The target is a phage integrase central domain-containing protein from Roseobacteraceae.

Target sequence: MEAYERWRGDWHRWPHLGLYVRGWKTGTKAFYFRAKTWIKLGDYPDTSLAMARELSTVAKRLAREGFGVEALSRGFANATTATELEAVVRGEVLAGFADLGATNAPTYHELWSEWYEGRKHKLQEGPSRRRPEAIHLKHIKPVLGDRPITDIRRREIFNLLEPLFREKPVTAGHALGHIQAVFDRATNKELIEADPTPRKTAFADAVARREVKHHGTLA

Starting minibinder: SRERREREEKDRKMLKKFEKVARQMKPLVESSKDDPEKLEDLLEMNEQLMEYFERFKARAIFEKDVDSVYELIKEIERMIKEYLSR

The two are predicted to dock like this:
Amino acid sequence: MEAYERWRGDWHRWPHLGLYVRGWKTGTKAFYFRAKTWIKLGDYPDTSLAMARELSTVAKRLAREGFGVEALSRGFANATTATELEAVVRGEVLAGFADLGATNAPTYHELWSEWYEGRKHKLQEGPSRRRPEAIHLKHIKPVLGDRPITDIRRREIFNLLEPLFREKPVTAGHALGHIQAVFDRATNKELIEADPTPRKTAFADAVARREVKHHGTLA
Amino acid sequence: SRERREREEKDRKMLKKFEKVARQMKPLVESSKDDPEKLEDLLEMNEQLMEYFERFKARAIFEKDVDSVYELIKEIERMIKEYLSR
């Protein structure tokens, strides 16, 4: 079984474009572009000769500009026109950039600190200034503080707050408010696409169990 | 230890991602050298890339080749500013 057979007839190659056609004894034909390595451009007939010539012309220019084998290969897999090929190849930089931004996002504590500093100057000295800090430091930071904001999932927030709603529902409400504010900030800065914070109604069962416990009438 | 080796390998892979993106910035800058609006967009993008890189650097235990990626991002900044000053 042969992996490749290269056609060498003049009408089966366009070296000025870096374009080649390969055929197999099964009758299957495919177009290849020659850069530093061989890159599959597409299978005939889904990729027509006209399309292959158009794409290879643009690919040769993009290769001269410094785009590598991986970028060109993804371009061929995702484009059927010269305009699409150029957009896909140049867009790979944006995709890589977005991935780096998501992976190297600020932590929960960093965003909380930005939020608190912005509010701190509006608060009078005393309990109203210190209560938000105490709630964060005691109940939230030990669990979420060092986590990148992009890694925190809804279940983790729920598991943090559910027992707190059971034992200290007013404190839990304030903690939820902090978490909502931090994730609102993260969403507005486009660090995350969706806010993972549970709705307050998600904790209704925890609050109901506290009410039964305080009345002592149910086992 | 295995935990340190796994973290070091993760950091090395991330460093290569930064290097790849930075290298791809150069042809974008060259193709935009006569378009100030695109150059301003690229300058902002490169500043963000440096910000991401500084966060990575602060958290990573991997030291090799970090300076070369830093210098590459700075080189891109200089290229953009040079074209903008024409």

Every structure and binding outcome here is computed, and none is measured.

We begin with K17F+Y52Q. The binder's K17, on helix 1, forms a salt bridge with the target's D99, while Y52, on helix 2, lies against the target's F97, L100 and G101. Predicted binding drops sharply, and the mutant cannot be placed reliably. Losing a charge pair and a hydrophobic contact together may be too much. The starting design remains our template.

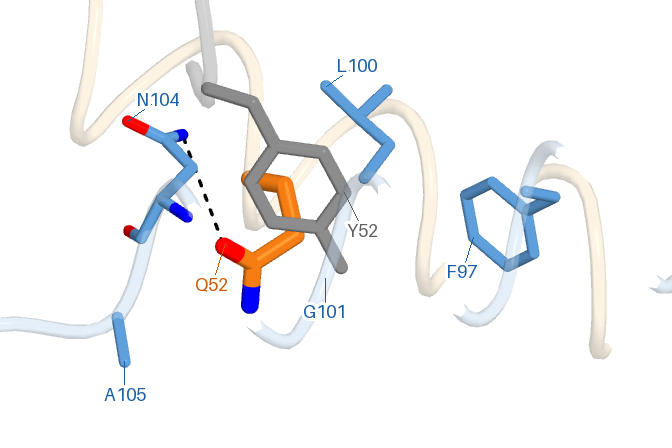
Y52Q near the target's F97, L100 and G101, with the old side chain gray, the new one orange and target residues blue. Here and below, any dashes link polar atoms that lie close in one sampled model; the text follows the consensus of the predictions, so the two can differ.

Now take P27A+K38E. P27, in helix 1, rests on the target's E65 and F67; K38, in helix 2, has no lasting contact. This variant is predicted to bind more strongly and becomes the template. A27 keeps the same neighbors, and E38 grazes the target's R90. Alanine probably suits the helix better than proline, and glutamate complements arginine, but we cannot divide the credit.

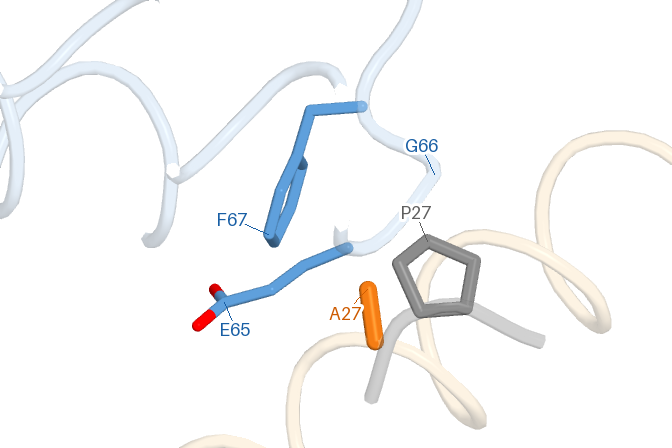
P27A beside the target's E65, G66 and F67.

In F18H+V21I, both changes lie on helix 1. F18 touches the target's L100 and N104, and V21 its G96, F97 and L100. We can label the pair neutral for predicted affinity, so the template stays. H18 still meets L100 and hydrogen-bonds to N104, while I21 keeps valine's partners. Both seem to be adequate stand-ins.

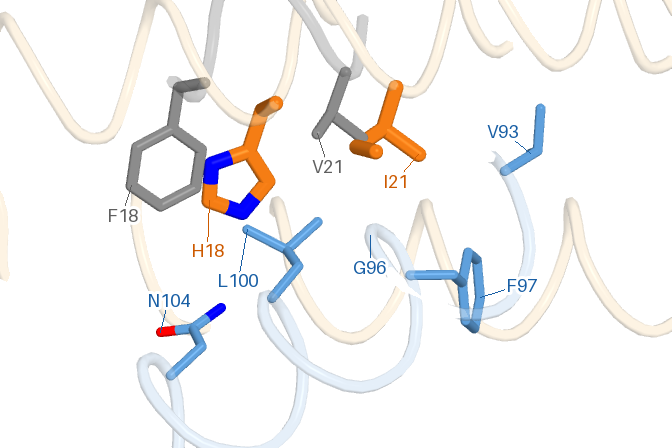
V21I and F18H with the target's G96, F97, L100 and N104.

F18L+F56A removes that same ring at 18, along with one on helix 2 that only brushes the target's N104. The modelled interaction is undermined, and we keep neither change. L18 holds the target's L100 but loses N104, which A56 still skims. Perhaps leucine covers this spot less well than a flat ring.

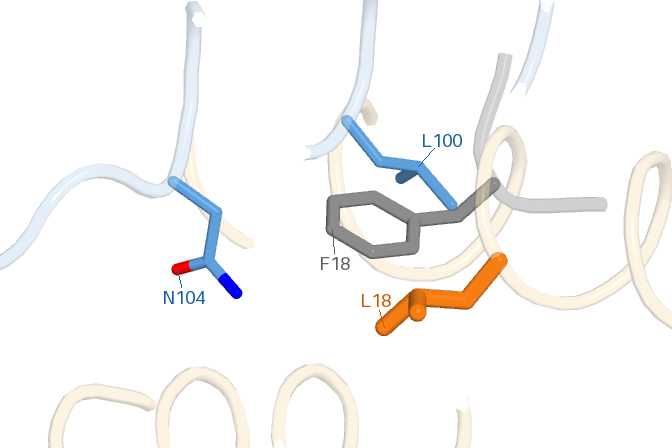
F18L beside the target's L100 and N104.

A27S+Y52S puts serines where the binder meets the target's E65 and F67, and its F97, L100 and G101. The predicted verdict is worse binding. S27 keeps its contacts, but S52 trades that whole patch for hydrogen bonds to the target's N104, apparently a poor exchange.

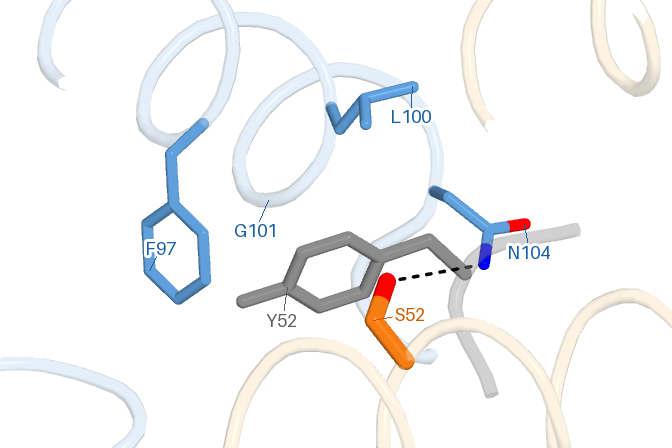
Y52S with the target's F97, L100, G101 and N104.

With F18M+L28V, we change the ring over the target's L100 and N104, and a helix 1 leucine nestled against its F67, R90 and V93. Binding is expected to go down. M18 retains only L100, and V28 hardly reaches its three partners. Valine looks too short, though the missing ring may also matter.

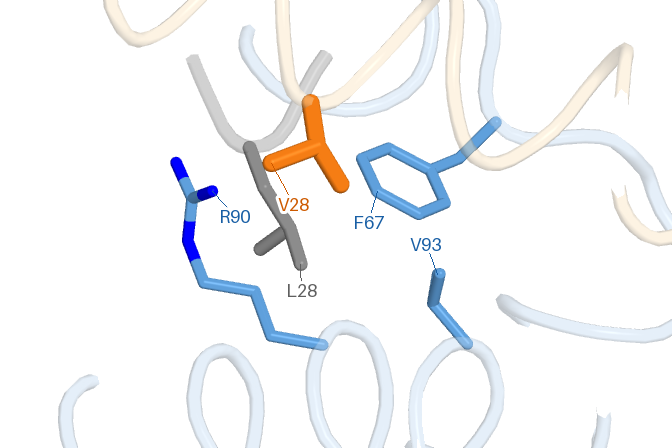
L28V facing the target's F67, R90 and V93.

M25L+S31D stays on helix 1, where M25 touches the target's V93 and S31 lightly meets its E65 and R90. This variant is a weaker predicted binder than the template. L25 loses steady contact, and D31 sits near the target's E65 and E86, where like charges probably repel.

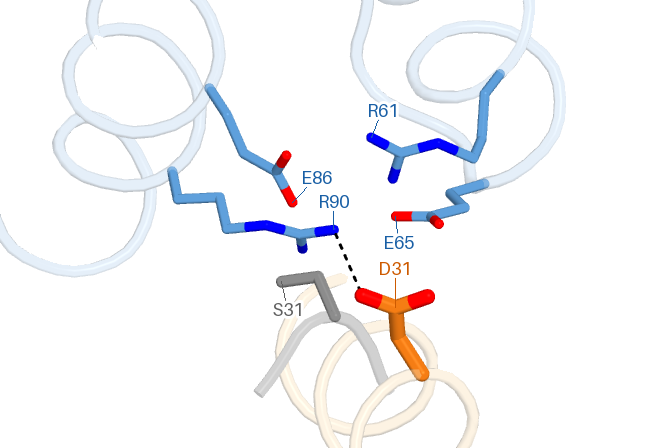
S31D among the target's R61, E65, E86 and R90.

Over on helix 2, consider R55A+R59E. R55 leans on the target's P106; R59 hydrogen-bonds to the target's A105 backbone and pairs with its E110. The computed effect is a large loss of affinity, with no dependable bound arrangement. Removing two positive charges and adding a negative one near an acidic surface is a plausible cause.

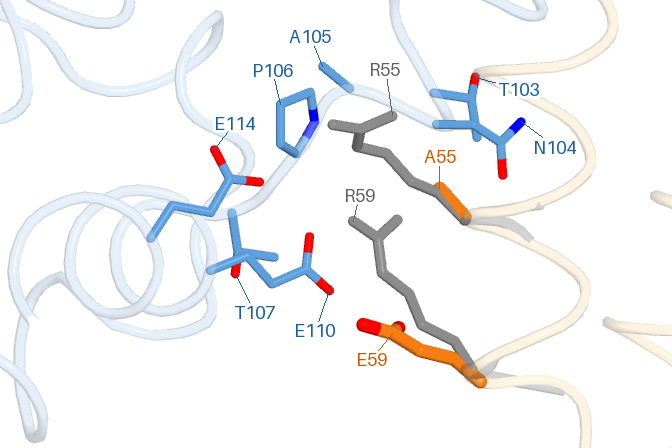
R59E and R55A, laid onto the earlier design's pose, near the target's A105, P106, E110 and E114.

E30R+F56Q changes a helix 1 glutamate with no stable partner and the phenylalanine at the fringe of the target's N104. The predicted interaction is reinforced, and this becomes the template. R30 lies along the target's E65 and hydrogen-bonds to its backbone, the binder's S31 also bonds to E65, and Q56 remains peripheral. The contacts point toward R30, though it is not tested alone.

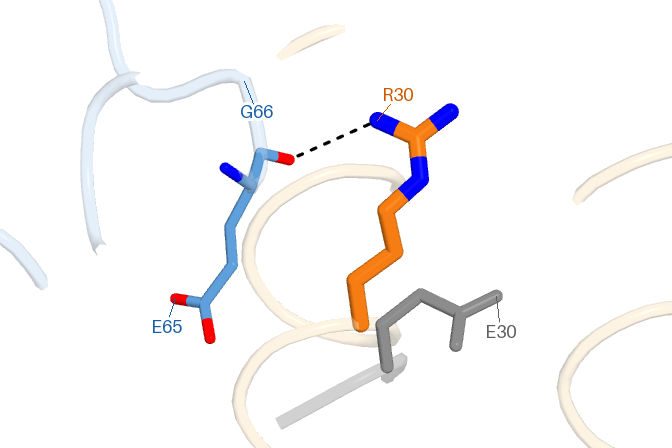
E30R beside the target's E65 and G66.

Next comes L49I+Y52F, on helix 2. L49 skims the target's F97 and L100, and Y52 covers those two and G101. In the prediction, binding worsens. Yet I49 settles against F97, and F52 keeps tyrosine's partners and adds the target's N104. The binder's K20 does lose its salt bridge to the target's E70, but the contacts offer no clear explanation.

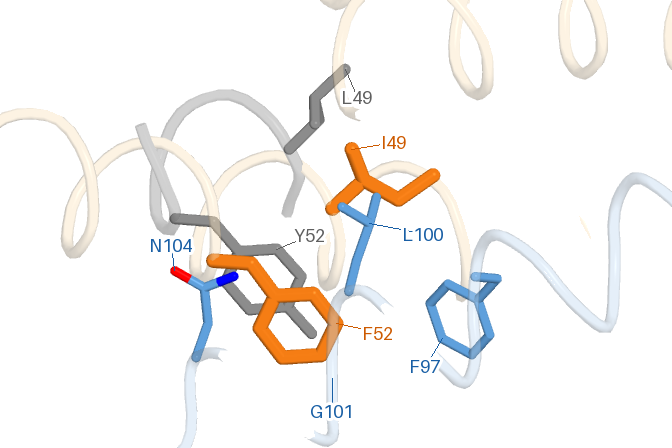
Y52F and L49I with the target's F97, L100, G101 and N104.

V21I+R59M enlarges the valine over the target's G96, F97 and L100, and replaces the arginine linked to its A105 and E110. Predicted binding falls. I21 keeps its partners, while M59 lies against the target's N104, A105, P106 and L191, and the binder's R55 loses its hold on N104 and P106. Since I21 was tolerated earlier, suspicion falls on the methionine.

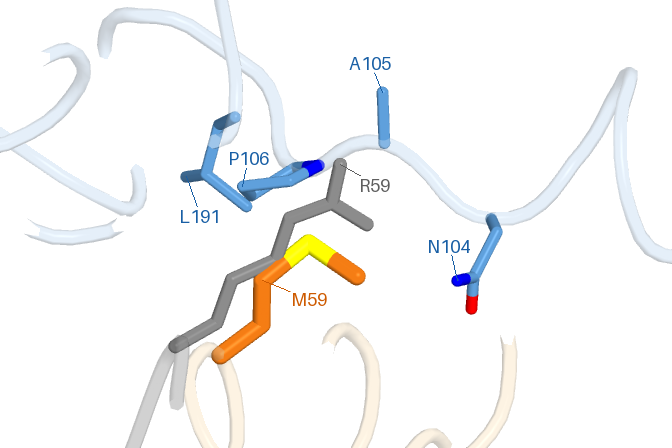
R59M near the target's N104, A105, P106 and L191, with the old binder laid onto the new pose.

In K17Q+Y52I, the lysine by now only grazes the target's D99 and L100, while the tyrosine still covers its F97, L100 and G101. The variant is predicted to bind about as well as the template, which we keep. Q17 rests on L100, I52 turns to the target's N104, and the binder's E51 gains a salt bridge to the target's K189. These gains may offset the lost ring.

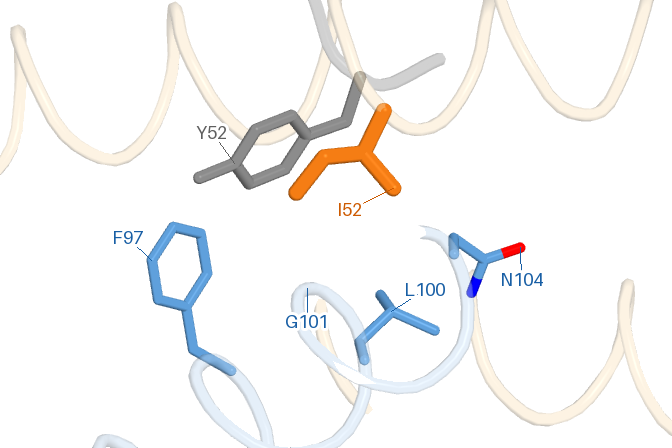
Y52I with the target's F97, L100, G101 and N104.

V21F+Q24I alters neighboring turns of helix 1, with V21 on the target's G96, F97 and L100, and Q24 on its V93. The pair strongly reduces predicted affinity. F21 adds the target's V93 and I24 adds its F67, but the binder's R30 and S31 lose contacts around the target's E65 and F67. Extra bulk may be propping the helix away.

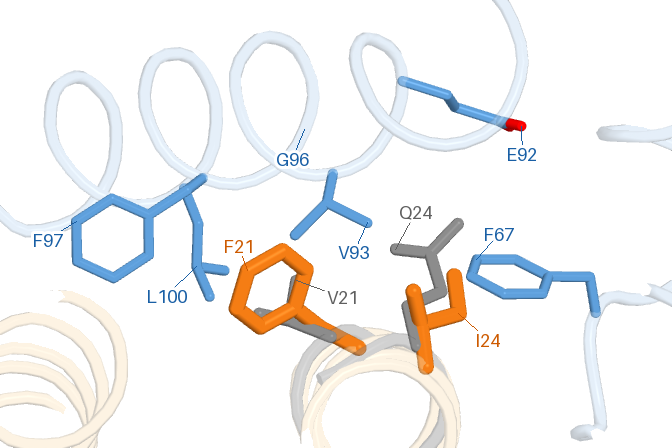
V21F and Q24I against the target's F67, V93, G96, F97 and L100.

Q24G+Y52M changes that glutamine on the target's V93 and the tyrosine on its F97, L100 and G101. The modelled interaction is strengthened, and we carry both changes into the template. G24 only brushes the target's F67 and V93, and M52 keeps F97 and G101. The contacts alone don't explain the gain; slimmer side chains may let the helices seat more comfortably.

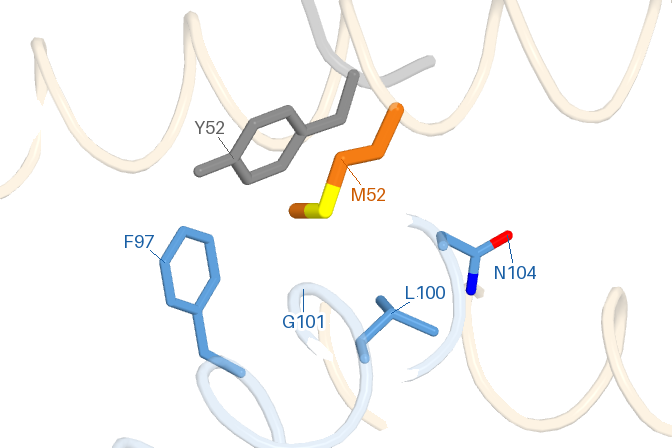
Y52M with the target's F97, L100, G101 and N104.

Now F18D+E38R. F18 sits on the target's L100 and N104, and E38 at this point forms a salt bridge with its R90. The computed verdict is poorer binding. The binder shifts, D18 hydrogen-bonds to N104 while touching L100, and R38 faces R90. Repulsion between arginines and a charge against leucine could both contribute.

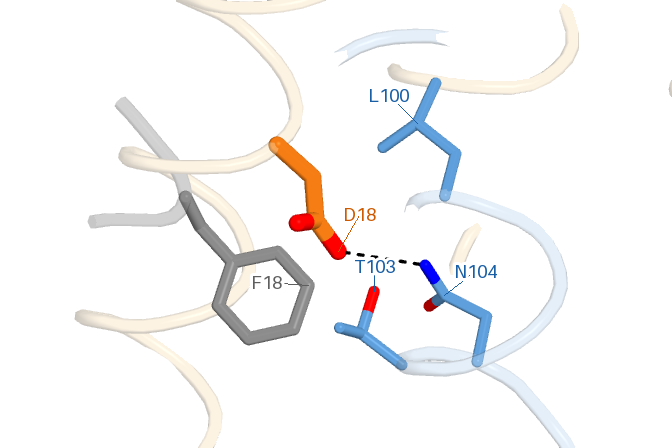
F18D near the target's L100, T103 and N104.

K20R+E51D changes two salt-bridging residues, K20 on helix 1 and E51 on helix 2, paired with the target's E70 and K189 respectively. Predicted binding stays put, and so does the template. Neither new residue holds a steady contact, suggesting that these bridges contribute little.

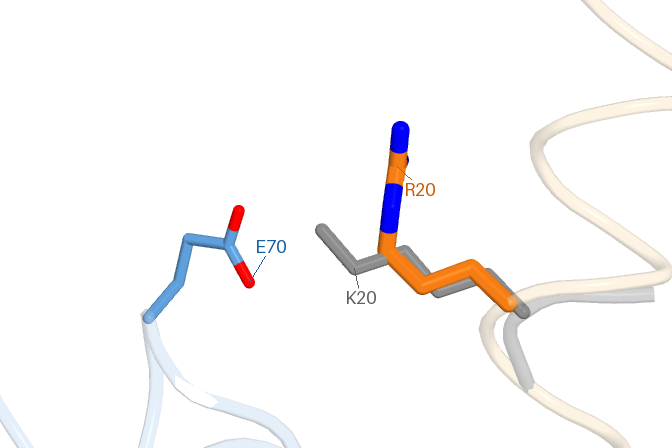
K20R beside the target's E70.

F18H+R30Y replaces the ring on the target's L100 and N104 and the arginine bonded to its E65 backbone. This variant is about level with the template in predicted binding and is set aside. H18 keeps L100, and Y30 lies on E65 without the hydrogen bond, so that bond appears dispensable.

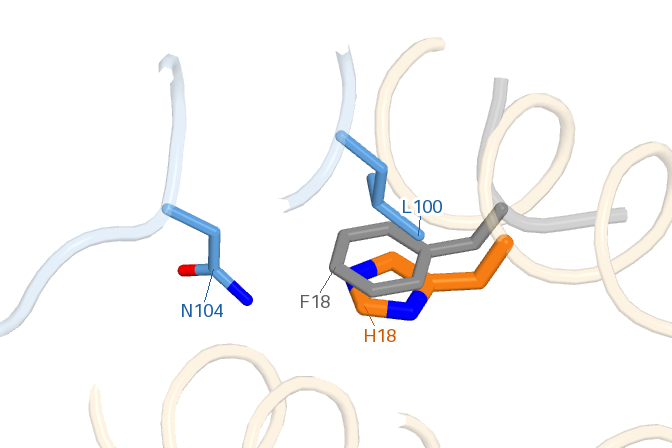
F18H beside the target's L100 and N104.

F18Y+R59A changes that ring again, plus the arginine contacting the target's A105 and E110. The pair is neutral for predicted affinity, leaving the template unchanged. Y18 touches the target's L100 and hydrogen-bonds to its N104, while A59 has no lasting partner. So R59 can be spared, at least alongside Y18, hinting that the earlier losses involved R55 or the particular replacement at 59.

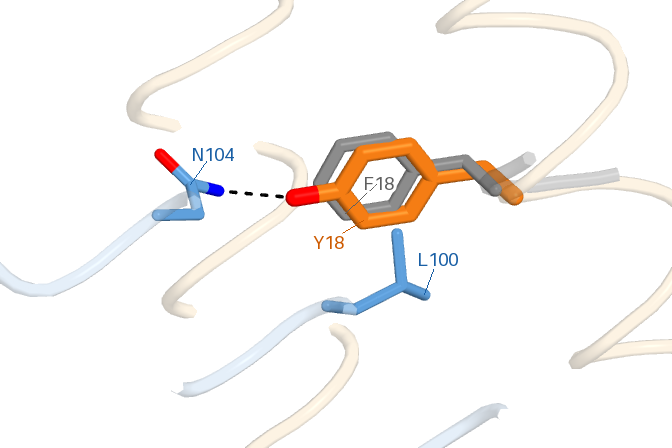
F18Y beside the target's L100 and N104.

The best design overall carries Q24G+P27A+E30R+K38E+Y52M+F56Q. It is predicted to bind far better than the start, with a confidently modelled interface.

Final sequence: SRERREREEKDRKMLKKFEKVARGMKALVRSSKDDPEELEDLLEMNEQLMEMFERQKARAIFEKDVDSVYELIKEIERMIKEYLSR

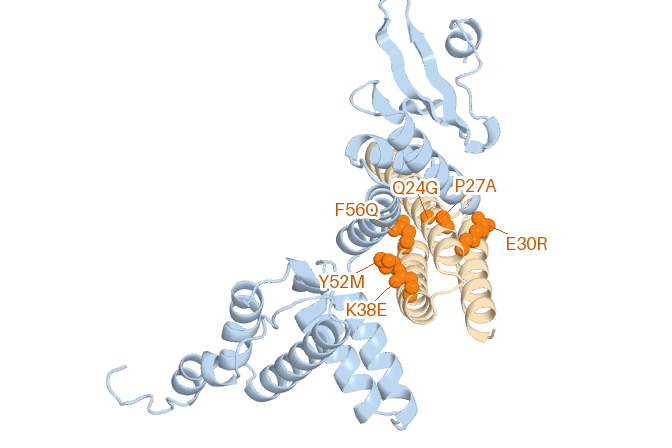
The final complex, with the target pale blue, the binder pale orange and side chains that differ from the start as orange spheres.

So what does this target want? The predictions favor hydrophobic cover for its helical stretch from V93 to G101, supplied by the binder's V21, L28, M45 and M52. They favor valine or isoleucine at 21, a full-length leucine at 28, little bulk at 24 and 27, and a ring at 18, whether phenylalanine, histidine or tyrosine. At 52, methionine features in the best design and isoleucine is tolerated, while mutants with serine, glutamine or phenylalanine fare worse.

Around that core, the predictions favor glutamate at binder position 38 facing the target's R90, arginine or tyrosine at 30 and serine at 31 by its E65, and arginine at 55 by its P106 and E110. They disfavor crowding 21 and 24 together, placing like charges opposite the target's E65, E86 or R90, and removing both arginines at 55 and 59. Because every mutant carries two changes, these preferences remain inferences.